Biochemist: The target is a bacterial glyoxalase/bleomycin resistance protein/dioxygenase.

Target sequence: MTVRFNHTIIAAKDKVRSARFLAELLGLPEPQPFGHFQAVKLDDGVSLDYIESSGDFPGQHYAFLVSDDVFDALIAKIRERGIQHWADPQGRHPGEINTHDGGRGVYFQDPSGHFMEAITVPYGGW

Starting minibinder: SKEAVERAKDELSKLDEEIRAALKAGDAERAKELIKQYYETIKGLYYSEEVENAYKLALEKAEKGDKASVIRLLMQMLVAFMNAIRKMNQ

The two are predicted to dock like this:
């Protein structure tokens, strides 16, 4: 395998708030300033570079494949902080998680309106 | 209307689960029927050529039993729908 994802830019209403929201929920290091970005570093070195946008931008979908331990910690933080979450991306099963593909999954929105997802097993299974 | 959007979201959530179940059962014909209903539910409120193209590809992937691709394509349709609804409410 000779191709690996390295980084992307994520639009935000408030780059610090959105970067911290994700980093805290996923148990990642404190976001670092990087030029005009707030950078969230994933475990494999991929950088999510949050940039503030003053205009409208579309909500984007970001799905994270996480370990069971990270998922447990995520759910505990979501419940402790009263963060809205759903078993489904359509938002019709509030306060629930799903068990699709033999794993666990959850949907939530970040402060910028992006559609976030954490799953422990990839779509379709391993 | 807001009520129509909420009913559509209810229907799309139900169809999502039924599509996943049909694909798990290997029932490509049932999955394709349900994917069509998913698309028509969105189309009833919002038409997009990009959504239509995602729908057509989802039928092809369902025929091949490619569950992961179908689910990702349903997500593409949903995100486009949700963004369109946000713009209409501005």
């Amino acid at each position: 395998m000779t191709v690996r994802f390295n980084h992307t830019i994520i639009a935000a209403k408030d780059k610090v708030r959105s970067a911290r929201f994700l980093a805290e929920l996923l148990g990642l290091p404190e976001p670092q300033p990087f030029g005009h970005f707030q950078a969230v570093k994933l475990d494999d070195g991929v950088s999510l570079d949050y940039i503030e946008s003053s205009g409208d931008f579309p909500g984007q979908h970001y799905a994270f494949l996480v370990s069971d331990d990270v998922f447990d910690a995520l759910i505990a933080k979501i419940r402790e902080r009263g963060i809205q979450h759903w078993a489904d991306p359509q938002g019709r099963h509030p306060g629930e998680i799903n068990t699709h593909d033999g794993g666990r999954g959850v949907y939530f929105q970040d402060p910028s309106g992006h559609f976030m997802e954490a799953i422990t097993v990839p779509y379709g299974g391993w | 209307s807001k009520e129509a959007v909420e009913r559509a979201k209810d229907e799309l959530s139900k169809l999502d689960e039924e599509i996943r179940a049909a694909l798990k059962a290997g029932d490509a014909e049932r999955a394709k029927e349900l994917i069509k209903q998913y698309y028509e539910t969105i189309k009833g409120l919002y038409y997009s050529e990009e959504v239509e193209n995602a729908y057509k590809l989802a039928l092809e992937k369902a025929e091949k039993g490619d569950k992961a691709s179908v689910i990702r394509l349903l997500m593409q349709m949903l995100v486009a729908f949700m963004n369109a609804i946000r713009k209409m409410n501005q």

Structural biologist: Every structure and outcome here is computed, and none is measured.

Biochemist: With the starting binder as the reference, what happens with leucine in place of Lys9, alanine in place of Leu12, asparagine in place of Ser13 and phenylalanine in place of Leu78?

Structural biologist: Predicted affinity is lower. Asn13, in helix 1, keeps serine's hydrogen bonds to the target's Asp88 and His93 and adds one to Gln90. But the binder's Tyr38 loses its bond to that glutamine, and its Lys67 loses a salt bridge to the target's Asp101. The larger side chains may shift the fit, though no single mutation can be blamed.

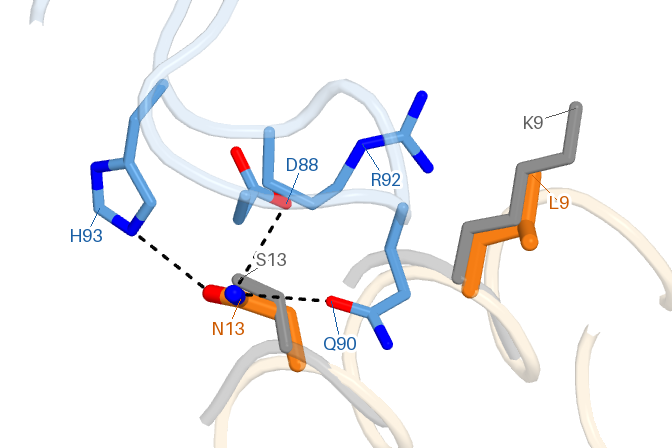
Asparagine in place of Ser13 and leucine in place of Lys9 by the target's Asp88, Gln90, Arg92 and His93, with old side chains gray, new ones orange and target residues blue. Dashes in these pictures mark polar contacts in a single prediction; the discussion ignores those that don't recur across predictions.

Biochemist: And arginine in place of Glu17, with glutamate in place of Lys67?

Structural biologist: This variant is far less likely to bind, by the model. Position 17 trades a hydrogen bond with the target's His100 for one with His93. On helix 4, Glu67 puts negative charge beside the target's Asp101, where lysine forms a salt bridge. Repulsion plausibly contributes, and the binder's Ala68 and Arg72 also lose contact with the target's Tyr123.

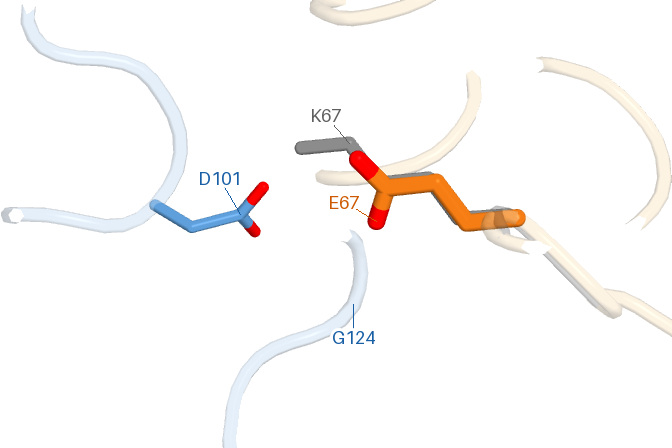
Glutamate in place of Lys67, with the target's Asp101 and Gly124.

Biochemist: What about proline in place of Glu6, serine in place of Arg20, histidine in place of Val79 and phenylalanine in place of Arg86?

Structural biologist: Predicted affinity is much lower, and no reliable binding pose emerges. In the reference, these residues meet the target's Arg92, His100, Phe115 and Gln109, respectively. Phenylalanine cannot make arginine's hydrogen bonds, and proline may disturb helix 1, but the effects are inseparable.

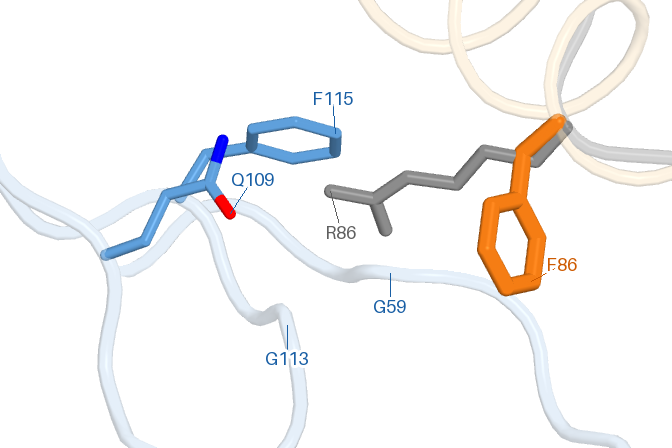
Phenylalanine in place of Arg86, overlaid on the reference pose by the target's Gly59, Gln109, Gly113 and Phe115.

Biochemist: Suppose proline in place of Glu6 comes with methionine in place of Leu12, isoleucine in place of Val79 and glutamine in place of Asn83?

Structural biologist: By the model, binding is much less likely, with the placement uncertain. Proline cannot form Glu6's salt bridge to the target's Arg92, and longer glutamine might miss Asn83's hydrogen bond to the backbone of the target's Gly59.

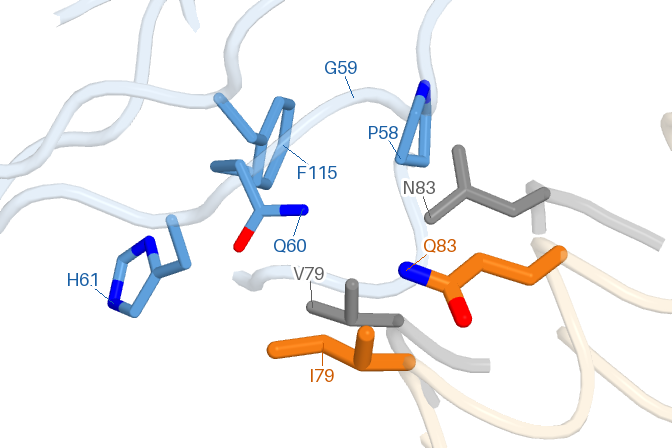
Glutamine in place of Asn83 and isoleucine in place of Val79, by the target's Pro58, Gly59, His61 and Phe115.

Biochemist: How about histidine in place of Lys9, threonine in place of Tyr38, phenylalanine in place of Leu78 and tyrosine in place of Met82?

Structural biologist: Predicted affinity is far lower, without a trustworthy pose. Threonine may be too short to reach the target's Gln90 from helix 2, as Tyr38 does. The rings at 78 and 82 could also crowd the target's Pro89 and Phe115.

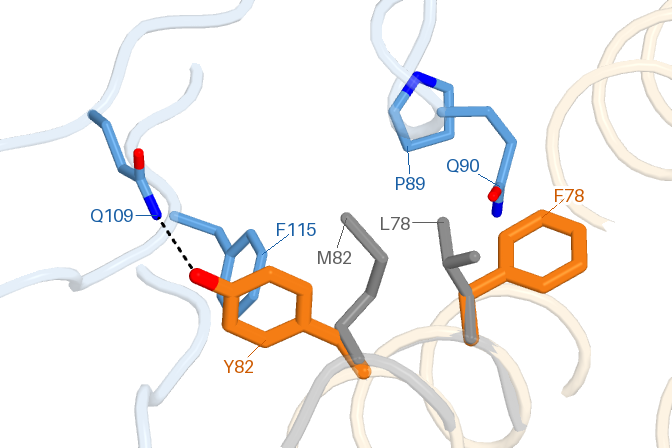
Phenylalanine in place of Leu78 and tyrosine in place of Met82, by the target's Pro89, Gln90, Gln109 and Phe115.

Biochemist: What does leucine in place of Lys9 do alone?

Structural biologist: Predicted affinity is higher, and this becomes the reference. Both residues lie against the target's Arg92, but leucine presumably covers its hydrocarbon stem without bringing a like charge. So the first variant's loss probably stems from its other mutations.

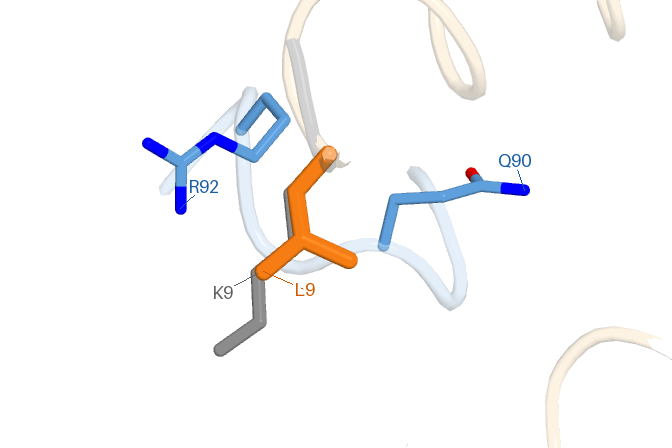
Leucine in place of Lys9, with the target's Gln90 and Arg92.

Biochemist: And tyrosine in place of Asp10?

Structural biologist: The model makes it less likely to bind. The ring rests on the target's Arg92, but aspartate's salt bridge disappears, as does the contact from the binder's Leu9. Packing seems a poor substitute for charge pairing here.

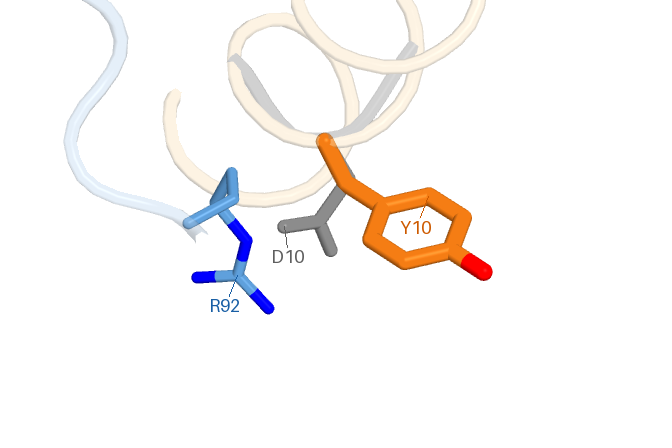
Tyrosine in place of Asp10, with the target's Arg92.

Biochemist: What about lysine in place of Arg86?

Structural biologist: Predicted affinity is lower. From helix 4, arginine hydrogen-bonds to the target's Gln109 and Gly113 backbone and leans on Phe115, whereas lysine only grazes Gly113. The charge is unchanged, so arginine's broad, flat hydrogen-bonding group is probably what counts.

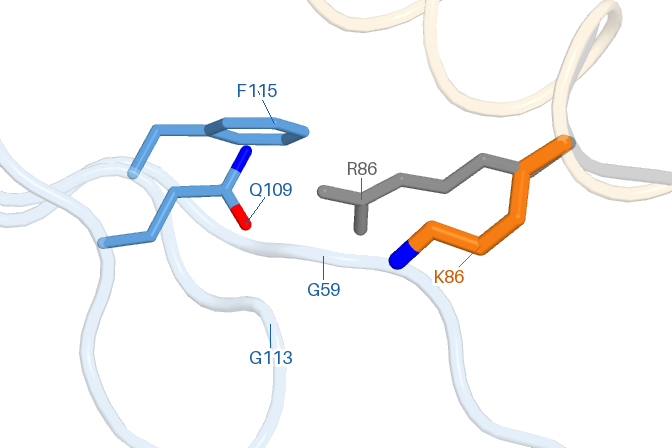
Lysine in place of Arg86, with the target's Gly59, Gln109, Gly113 and Phe115.

Biochemist: How does aspartate in place of Glu6 fare with tryptophan in place of Asp16?

Structural biologist: The pair is more likely to bind, by the model, and both are carried forward. Position 6 keeps its salt bridge to the target's Arg92. Asp16 hardly reaches the target's Gln90, while tryptophan spreads over both it and Pro89. The binder's Arg20 also gains a salt bridge to the target's Asp101. Stacking a ring on proline is a plausible benefit, though neither mutation is isolated.

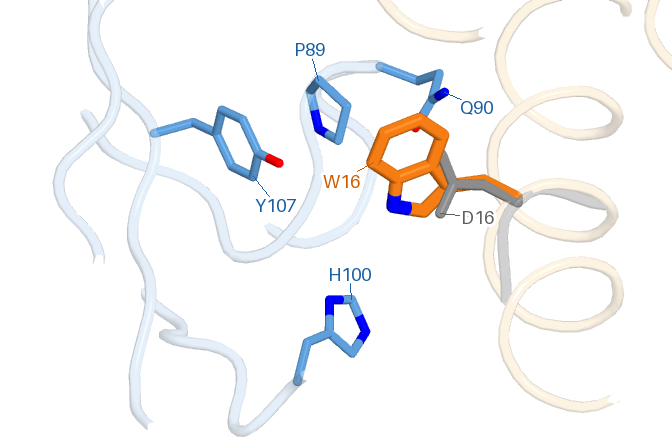
Tryptophan in place of Asp16, with the target's Pro89, Gln90, His100 and Tyr107.

Biochemist: What comes of valine in place of Leu9, alanine in place of Asp10, aspartate in place of Leu12 and lysine in place of Arg20?

Structural biologist: Predicted affinity is much lower, and the pose is unresolved. Alanine cannot pair with the target's Arg92, aspartate puts charge where Leu12 now meets the target's Gln90, and lysine may not bridge the target's His100 and Asp101 as arginine does. Any could contribute.

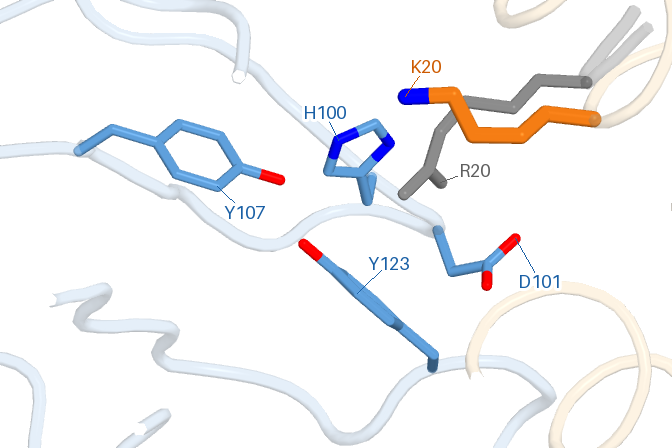
Lysine in place of Arg20, with the target's His100, Asp101, Tyr107 and Tyr123.

Biochemist: And alanine in place of Ser13, with isoleucine in place of Asn83?

Structural biologist: Binding is far less likely, by the model, which finds no dependable pose. Neither new side chain can hydrogen-bond, so the likely cost is serine's links to the target's Asp88 and His93, asparagine's link to its Gly59, or both.

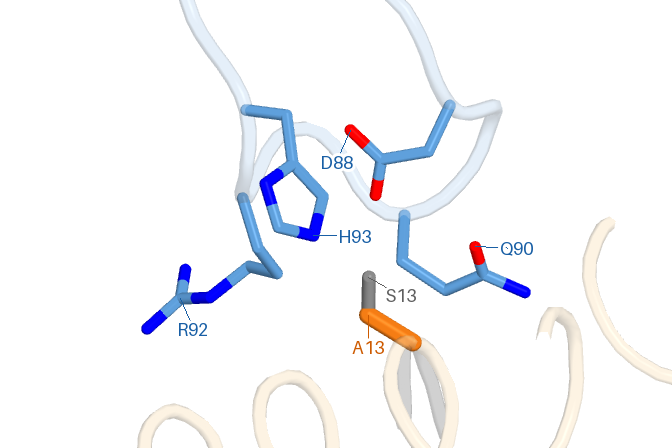
Alanine in place of Ser13, with the target's Asp88, Gln90, Arg92 and His93.

Biochemist: What about leucine in place of Asp10, glutamine in place of Arg20, alanine in place of Leu78 and methionine in place of Arg86?

Structural biologist: Predicted affinity is far lower, with no convincing placement. The mutations remove charged partners for the target's Arg92, Asp101 and Gln109 and shrink the side chain facing its Pro89. Their separate costs are unknown.

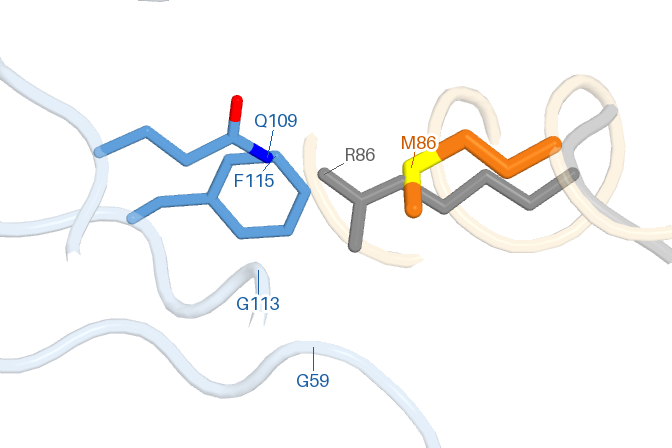
Methionine in place of Arg86, with the target's Gly59, Gln109, Gly113 and Phe115.

Biochemist: How does tyrosine in place of Asn83 do?

Structural biologist: It is much less likely to bind, by the model. Tyrosine still touches the target's Pro58 but loses the backbone bond to Gly59. The binder's Arg86 leaves the target's Gln109 and Gly113 for Asp56 and Phe57. The bulky ring seems to disrupt a network that these new contacts cannot replace.

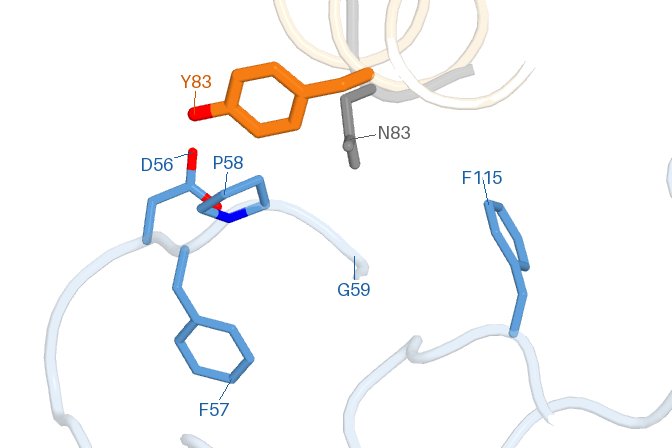
Tyrosine in place of Asn83, with the target's Asp56, Phe57, Pro58, Gly59 and Phe115.

Biochemist: And glutamate in place of Asp6, leucine in place of Lys56, alanine in place of Leu57 and valine in place of Leu78?

Structural biologist: Predicted affinity is higher, so all four enter the reference. Glu6 retains the salt bridge to the target's Arg92, binder positions 56 and 57 in helix 3 make no lasting target contact, and Val78 only brushes the target's Pro89 and Gln90, where leucine packs against them. These contacts do not explain the gain.

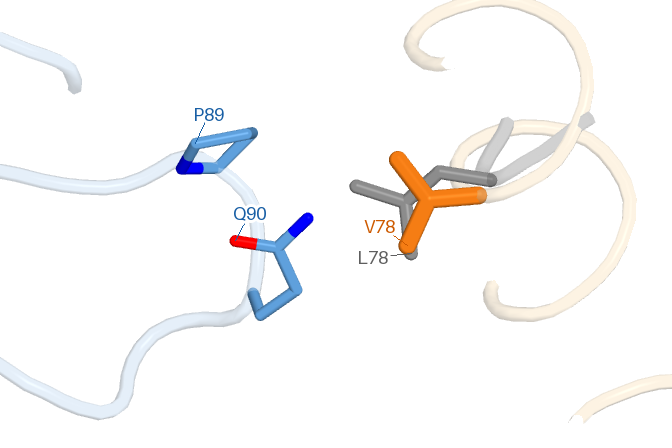
Valine in place of Leu78, with the target's Pro89 and Gln90.

Biochemist: What happens with glutamate in place of Arg20?

Structural biologist: Predicted affinity is much lower. The hydrogen bond to the target's His100 survives, but the salt bridge to Asp101 gives way to two neighboring negative charges, the probable cause. The binder's Trp16 also slips off the target's Gln90.

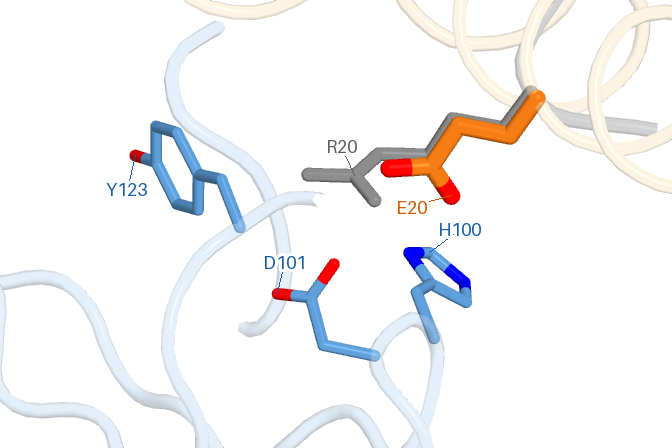
Glutamate in place of Arg20, with the target's His100, Asp101 and Tyr123.

Biochemist: And phenylalanine in place of Leu12?

Structural biologist: By the model, it is less likely to bind. Both side chains sit against the target's Gln90, so the contacts offer no explanation.

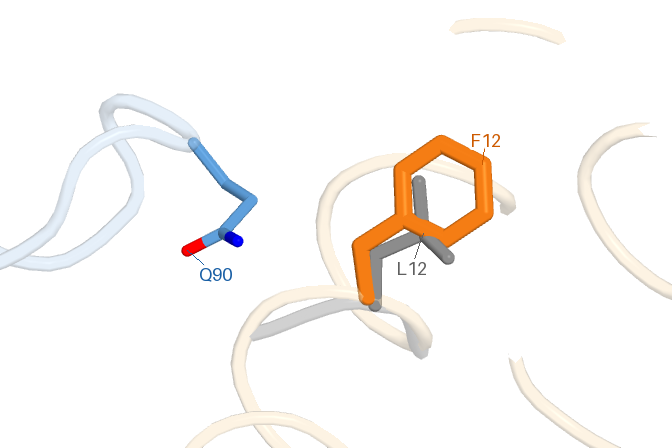
Phenylalanine in place of Leu12, with the target's Gln90.

Biochemist: Which design comes out best?

Structural biologist: The current reference, which differs from the start by Leu9, Trp16, Leu56, Ala57 and Val78. Its predicted affinity is far higher, and its interface is confidently modelled.

Final sequence: SKEAVERALDELSKLWEEIRAALKAGDAERAKELIKQYYETIKGLYYSEEVENAYLAALEKAEKGDKASVIRLLMQMVVAFMNAIRKMNQ

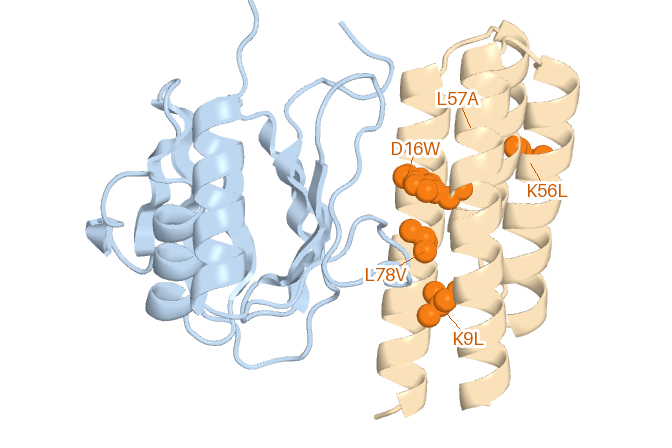
The final complex, with the target pale blue, the binder pale orange and side chains that differ from the start as orange spheres.

Biochemist: What does this target want from a binder?

Structural biologist: On helix 1, the predictions favor acids at 6 and 10 and leucine at 9 around the target's Arg92, and arginine at 20 for its His100 and Asp101. The best design also has Ser13 bonding to the target's Asp88 and His93, and Leu12 and Trp16 against its Gln90.

On helix 4, they favor asparagine at 83 for the target's Gly59 backbone and arginine at 86 for its Gln109 and Gly113. Hydrophobic packing comes from the binder's Ile71, Met75, Val79 and Met82, against the target's Tyr123, Tyr107 and Phe115, though none is varied alone.

The predictions disfavor negative charge near the target's Asp101, lysine at binder position 86, and aromatic rings at binder positions 10, 12 and 83.